A glutamate on one of the target's helices sat where two binder loops met, with aromatic side chains to one side of it and a leucine to the other. The target was a YCII-related domain-containing protein, and the binder was a nanobody. All structures and effects on binding described here came from computation, and none from experiment.

Target sequence: MKYVLYYQSAPDVLEKAPIHGPAHRAYWREFLKNGSLLMIGPFANPEEGAMGIFTTREAAEAFAKEDPFVLNGVVTNWLVREWCECVIPE

Starting nanobody: QVQLVESGGGLVQAGGSLRLSCAASGSTISSYSAGWYRQAPGKQREVVATSSSLGFLYYADSVKGRFTISRDNDKNTVDLQMNNLKPEDTADYYCRAVVTKDRRKADEYWGQGTQVTVSS

Predicted complex (target, then binder):
Amino acid sequence: MKYVLYYQSAPDVLEKAPIHGPAHRAYWREFLKNGSLLMIGPFANPEEGAMGIFTTREAAEAFAKEDPFVLNGVVTNWLVREWCECVIPE
Amino acid sequence: QVQLVESGGGLVQAGGSLRLSCAASGSTISSYSAGWYRQAPGKQREVVATSSSLGFLYYADSVKGRFTISRDNDKNTVDLQMNNLKPEDTADYYCRAVVTKDRRKADEYWGQGTQVTVSS
């Protein structure tokens, strides 16, 4: 069981993301270090949003609440979904 | 609902130090992401340092190793110790507190600012 955080990008994400990118990267690196964040990145078209994969719901929600991208309006909404990951057979 | 008042700005020679203090009232700062921003004349406001409510710290590259942000939840303050000041640090410095109440908006509060001037 993993927990997927989805972000909805602001209309001006391409202008705002470079400004707040350094703080955002420093922020998710801390969650990588403590092991609660597994993977993170924008979709290929950043205007479509981004996602991150977490080990617990609590970590995903705590991450979103103080992410510089949320606090500075780079993204306008977020939600967490429970993901029942499967092993792909050989 | 939060009021922020900065203090500690002034004129200092290059290489000197200043300590800025941000006193919060109306609510506790402990539940907010709090930080210091600056704006030099003719430039956009930029982040200097932030402290998350969970204790995560961020420093802009231009101040890392020279500035230290700290919280005192008992005094309801967020301070910025500025060492080895450079003329490039000259700006108006602003305290910010921000909290996300729901998924779609954050409550944001700013102080009035305090001027720091670093002479060569």

Residues are numbered sequentially along each chain, not by an antibody scheme. In the starting model, the binder's S33 (CDR1) and S53 (CDR2) met that glutamate, E66, while F56 and Y58 (CDR2) lay against the target helix spanning P22 to F31. CDR3 reached the target's K65, L71, N72, N77 and W78. Each variant was built from, and compared with, the parent, meaning the best design up to that point.

Given T100R in CDR3, the binder was predicted to bind worse. T100 had rested against the target's K65 and hydrogen-bonded to its backbone, but the variant had no reliable pose. A long, positive arginine may fit poorly so close to a lysine.

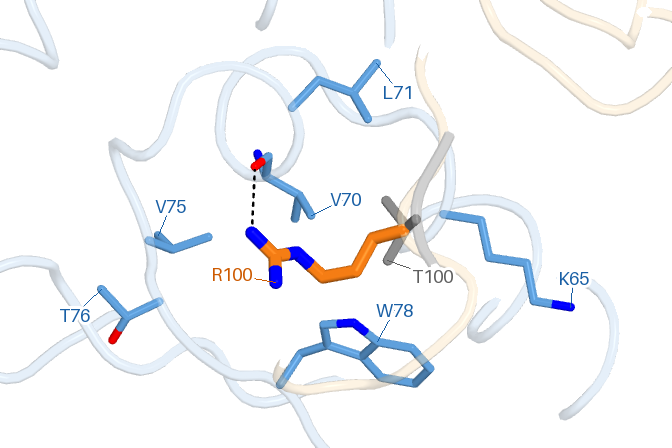
T100R near target K65, V70, L71 and W78, with the old side chain in gray, the new one in orange and target residues in blue. Each close-up shows one of several predicted models, with close polar atoms joined by dashes; a bond that most other predictions lack is treated as absent in the text.

In simulations, the variant with S33A and L57P was predicted to bind less favorably than the parent. S33 had leaned on the target's E66, whereas L57 in CDR2 had no consistent contact. The new pose was uncertain, so either the missing hydroxyl or proline's constraint on the loop could have been responsible.

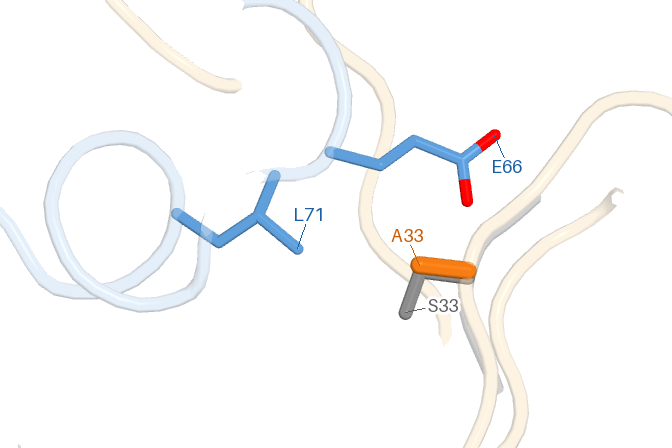
S33A beside target E66 and L71.

When it came to Y58R with R103N, predicted binding got worse. Y58 had covered the target's P22, A23 and A26, and R103 in CDR3 had lain against W78. Arginine seems a poor match for that small nonpolar patch, and asparagine has little reach, but no dependable pose emerged to test either idea.

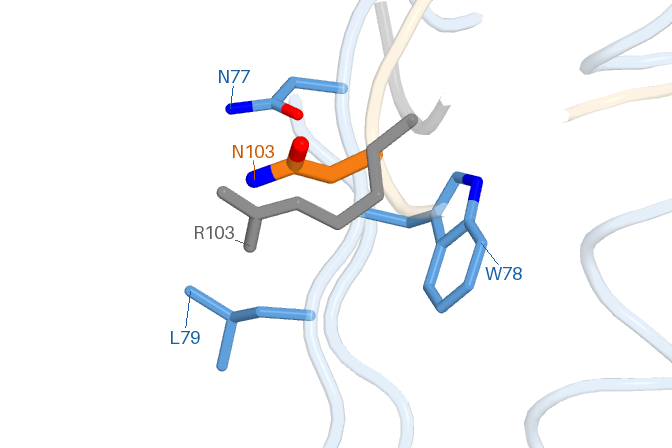
R103N near target N77, W78 and L79.

With Y58G and R103Y in place, computed binding fell. Glycine left no side chain to cover the target's P22 patch, and tyrosine removed the positive charge beside W78. The model could not place this variant with confidence, and the two effects could not be separated.

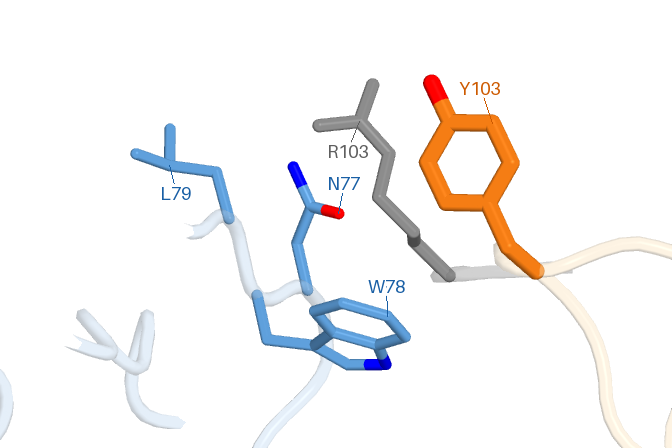
R103Y near target N77, W78 and L79, with the variant laid onto the parent's pose.

A binder carrying S52G and R96L was expected to bind worse. S52 in CDR2 had only grazed the target's E66, but R96 in CDR3 had hydrogen-bonded to N72 and the backbone of L71. A leucine side chain cannot make those bonds, a plausible cost, although the pose was unresolved and glycine may also have loosened CDR2.

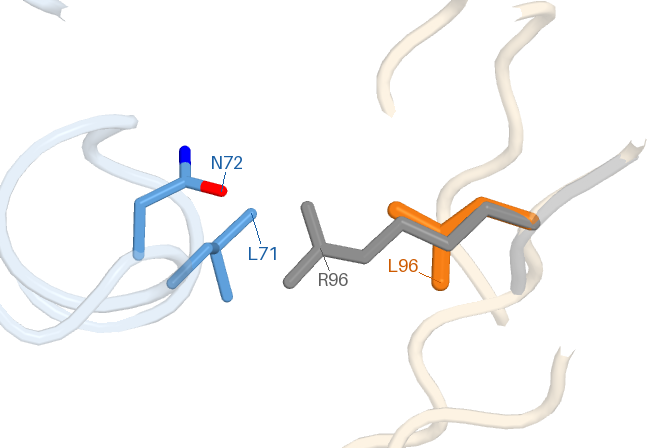
R96L beside target L71 and N72, overlaid on the parent's pose.

The variant with S52H and F56R was predicted to bind less favorably. F56 had nestled against the target's Y27, E30 and F31. Arginine might have paired with E30, but it sacrificed an aromatic ring, while histidine added bulk near E66. No trustworthy pose showed which mattered.

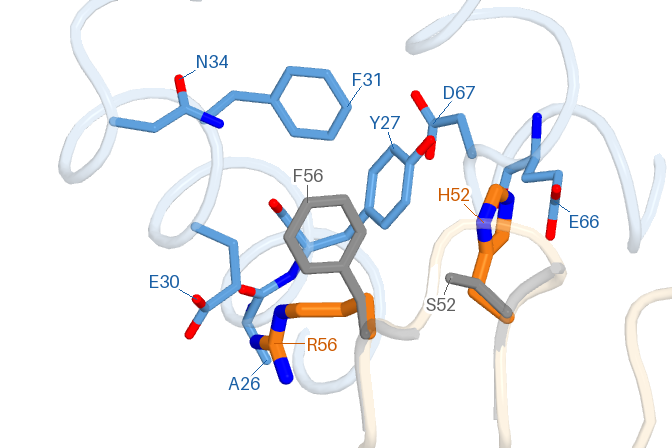
F56R and S52H near target Y27, E30, F31 and E66, overlaid on the parent's pose.

For F56K with R103Y, predicted binding also got worse, again without a settled pose. The edits replaced the residues that had met the target's Y27 region and W78. Both positive replacements for F56 had now fared poorly, suggesting that ring packing mattered more than charge, though neither was tested alone.

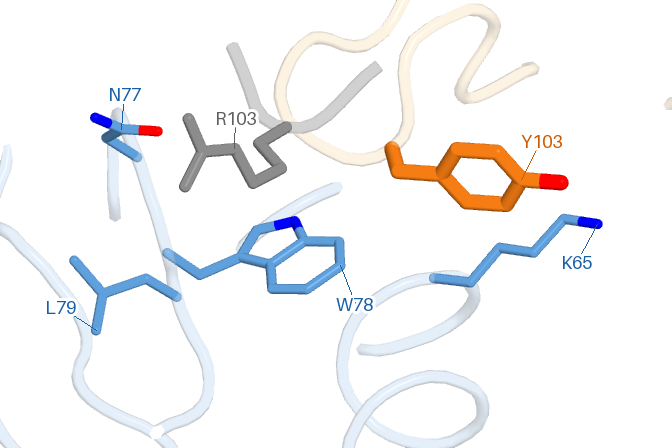
R103Y near target K65, N77, W78 and L79.

With T100A in place, computed binding rose sharply, and this variant became the parent. A100 still rested against the target's K65, and the hydrogen bond there now joined backbone to backbone. The binder's V99 also reached K65, and S33 gained a backbone hydrogen bond to E66. A small side chain probably let the loop settle closer, which would also fit the result with arginine.

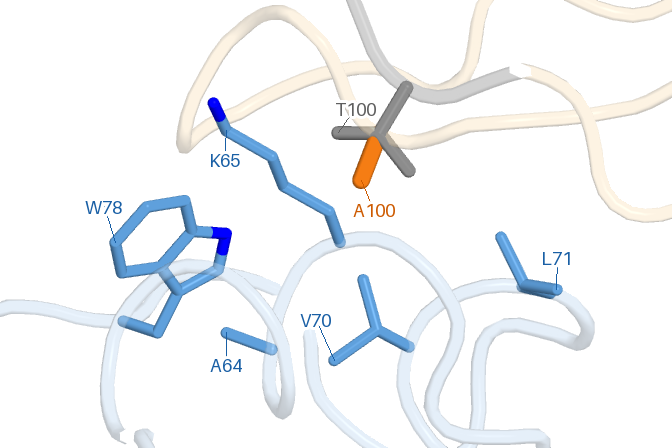
T100A among target A64, K65, V70, L71 and W78.

Given L54R and R104W, the binder was predicted to bind worse than its new parent. L54 in CDR2 had touched the target's F31, whereas R54 merely brushed A62 and E66, and the binder's F56 traded F31 for A26. In CDR3, W104 met the target's N77 as arginine had, so the large ring found no new partner.

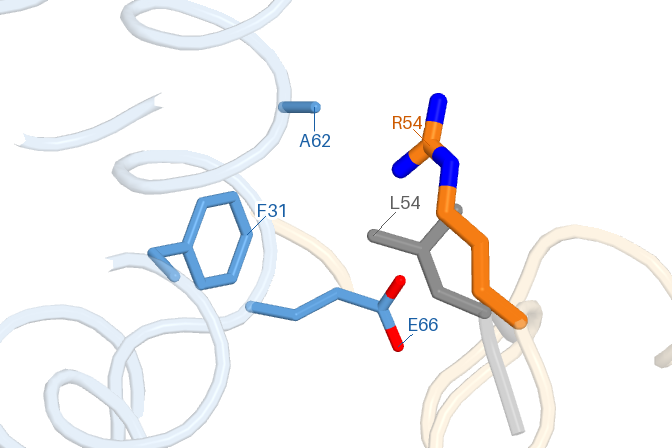
L54R near target F31, A62 and E66.

In simulations, the variant with S33A alone was predicted to bind less favorably than the parent. Alanine still touched the target's E66, but the backbone hydrogen bond disappeared, as did the contact between the binder's V99 and the target's K65. Serine apparently helped hold both loops in position.

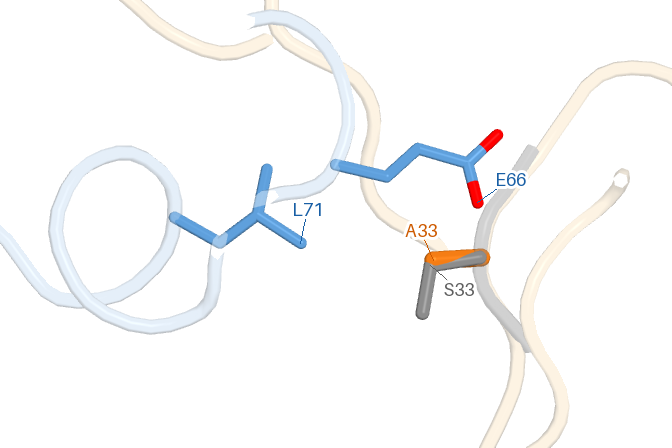
S33A next to target E66 and L71.

When it came to S33R with R96Y, predicted binding got much worse. The parent's residues had bonded to the target's E66, L71 and N72, and the variant could not be placed reliably. Arginine offered a charge complementary to E66, but may have been too large for serine's space.

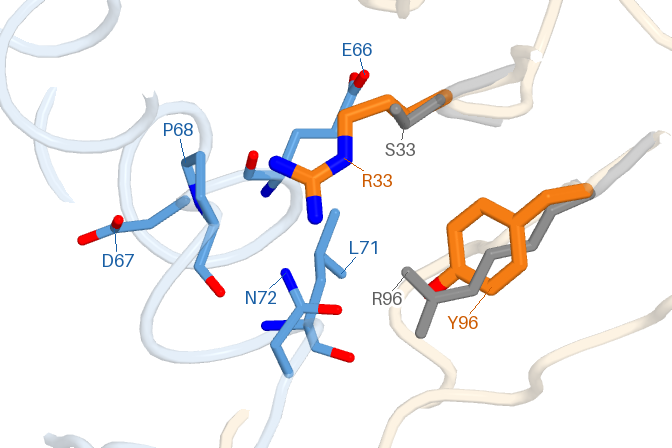
S33R and R96Y near target E66, D67, L71 and N72, overlaid on the parent's pose.

With R96Y alone, computed binding again fell steeply, and the pose remained uncertain. This edit was therefore enough for a large loss, leaving the role of S33R unknown. Like leucine, tyrosine probably could not reproduce arginine's hydrogen bonds to the target's N72 and L71 backbone.

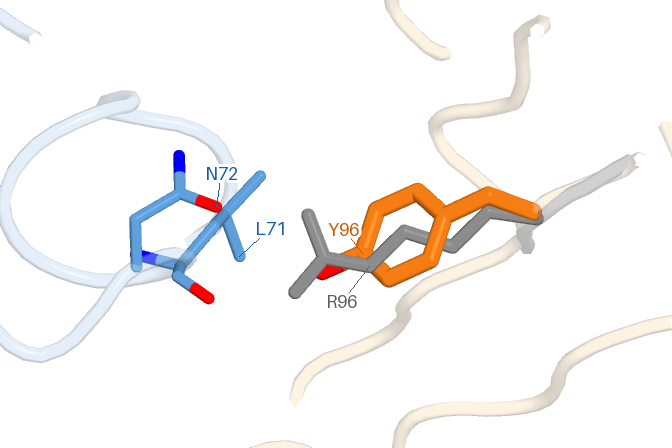
R96Y beside target L71 and N72, overlaid on the parent's pose.

A binder given L54R and V98A was expected to bind better, and both edits were carried forward. R54 and F56 shifted just as they had alongside R104W. In CDR3, A98 kept valine's contact with the target's L71, and R96 now pressed against that leucine too. Since L54R appeared in both a loss and a gain, its partner edit evidently mattered. Trimming V98 may have made room around L71, though it was never tested alone.

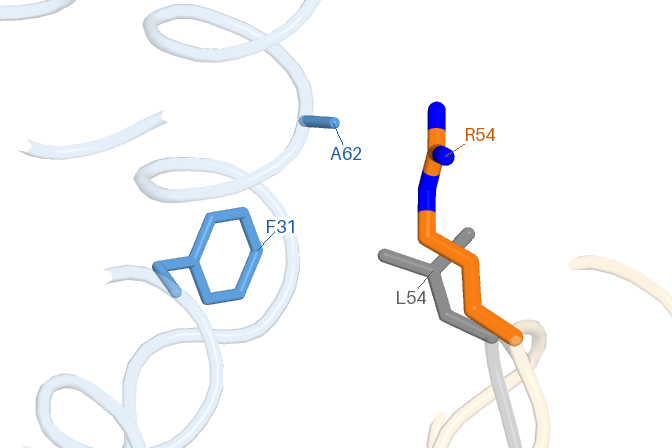
L54R near target F31 and A62.

The variant with S52T and A106I was predicted to bind more favorably and became the parent. Where S52 had skimmed the target's E66, T52 lay against Y27. In CDR3, A106 had touched only the target's L71, while I106 reached V70 as well. Both edits added nonpolar packing, so either or both could explain the gain.

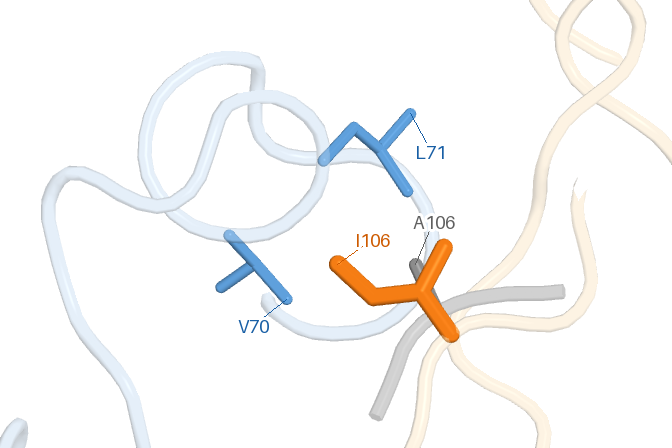
A106I against target V70 and L71.

For Y58L with I106L, predicted binding got worse, and the parent was kept. L58 met the target's A26, Y27 and P68 but left P22 and A23, and L106 held L71 but lost V70. The binder's F56 swapped A26 for F31, and its framework Y37 gained a hydrogen bond to the target's N72. Both replacements were hydrophobic, so shape was the likelier problem.

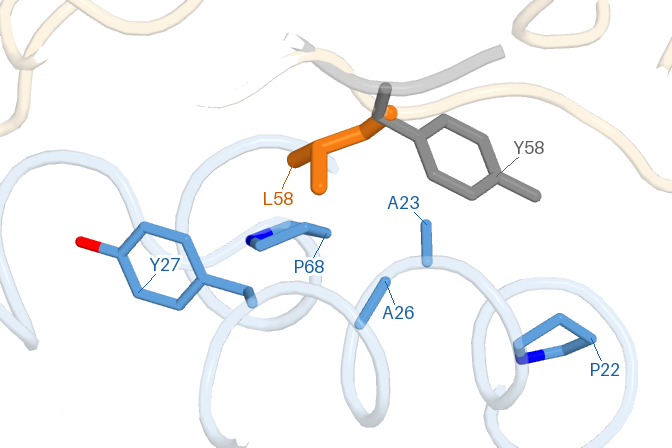
Y58L among target P22, A23, A26, Y27 and P68.

With Y58A and A100D in place, computed binding fell sharply. A58 scarcely reached the target's A23, giving up the tyrosine's broad coverage. D100 kept the backbone bond and packing with K65, touched V70 and hydrogen-bonded to W78, and the binder's Y37 again bonded to N72. Those additions did not compensate, perhaps because the P22 patch was exposed or because partly burying an aspartate was costly.

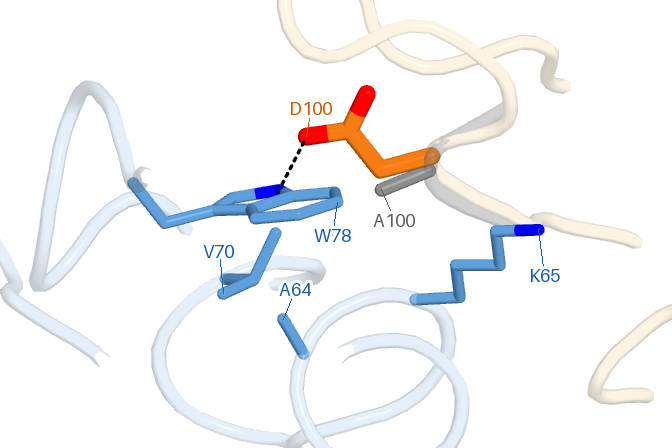
A100D among target A64, K65, V70 and W78.

The best design overall combined S52T, L54R, V98A, T100A and A106I. It was predicted to bind far better than the starting nanobody, with a confidently modelled interface.

Final sequence: QVQLVESGGGLVQAGGSLRLSCAASGSTISSYSAGWYRQAPGKQREVVATSTSRGFLYYADSVKGRFTISRDNDKNTVDLQMNNLKPEDTADYYCRAAVAKDRRKIDEYWGQGTQVTVSS

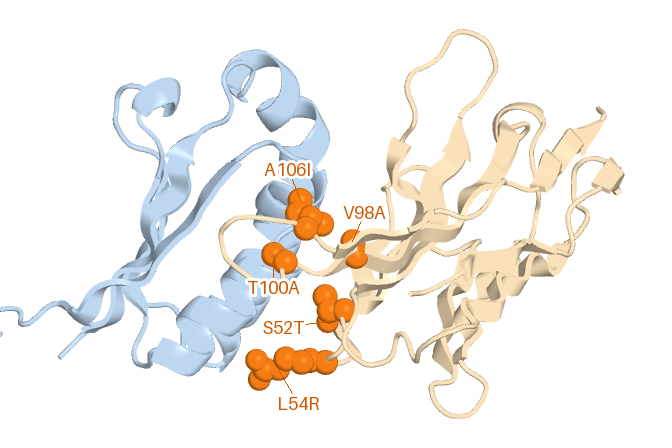
The whole final complex, with the target in pale blue, the binder in pale orange and the side chains that differ from the start as orange spheres.

For this target, the predictions favored a close fit in CDR3: alanine at binder position 100, bonding backbone to backbone with the target's K65, and arginine at 96, bonding to L71 and N72. They favored serine at 33 against the target's E66, which the unedited S53 also hydrogen-bonded. On evidence from paired edits, they favored aromatic F56 and Y58 along the target's P22 to E30 surface, T52 against Y27, small A98 and branched I106 at the V70 and L71 patch, and R103 beside W78. R54 was carried along with no benefit of its own established.

The clearest edits to avoid were arginine at 100, tyrosine at 96 and alanine at 33. Variants with a positive charge at 56, or without the tyrosine at 58, were also consistently disfavored, and extra hydrogen bonds did not by themselves ensure better predicted binding.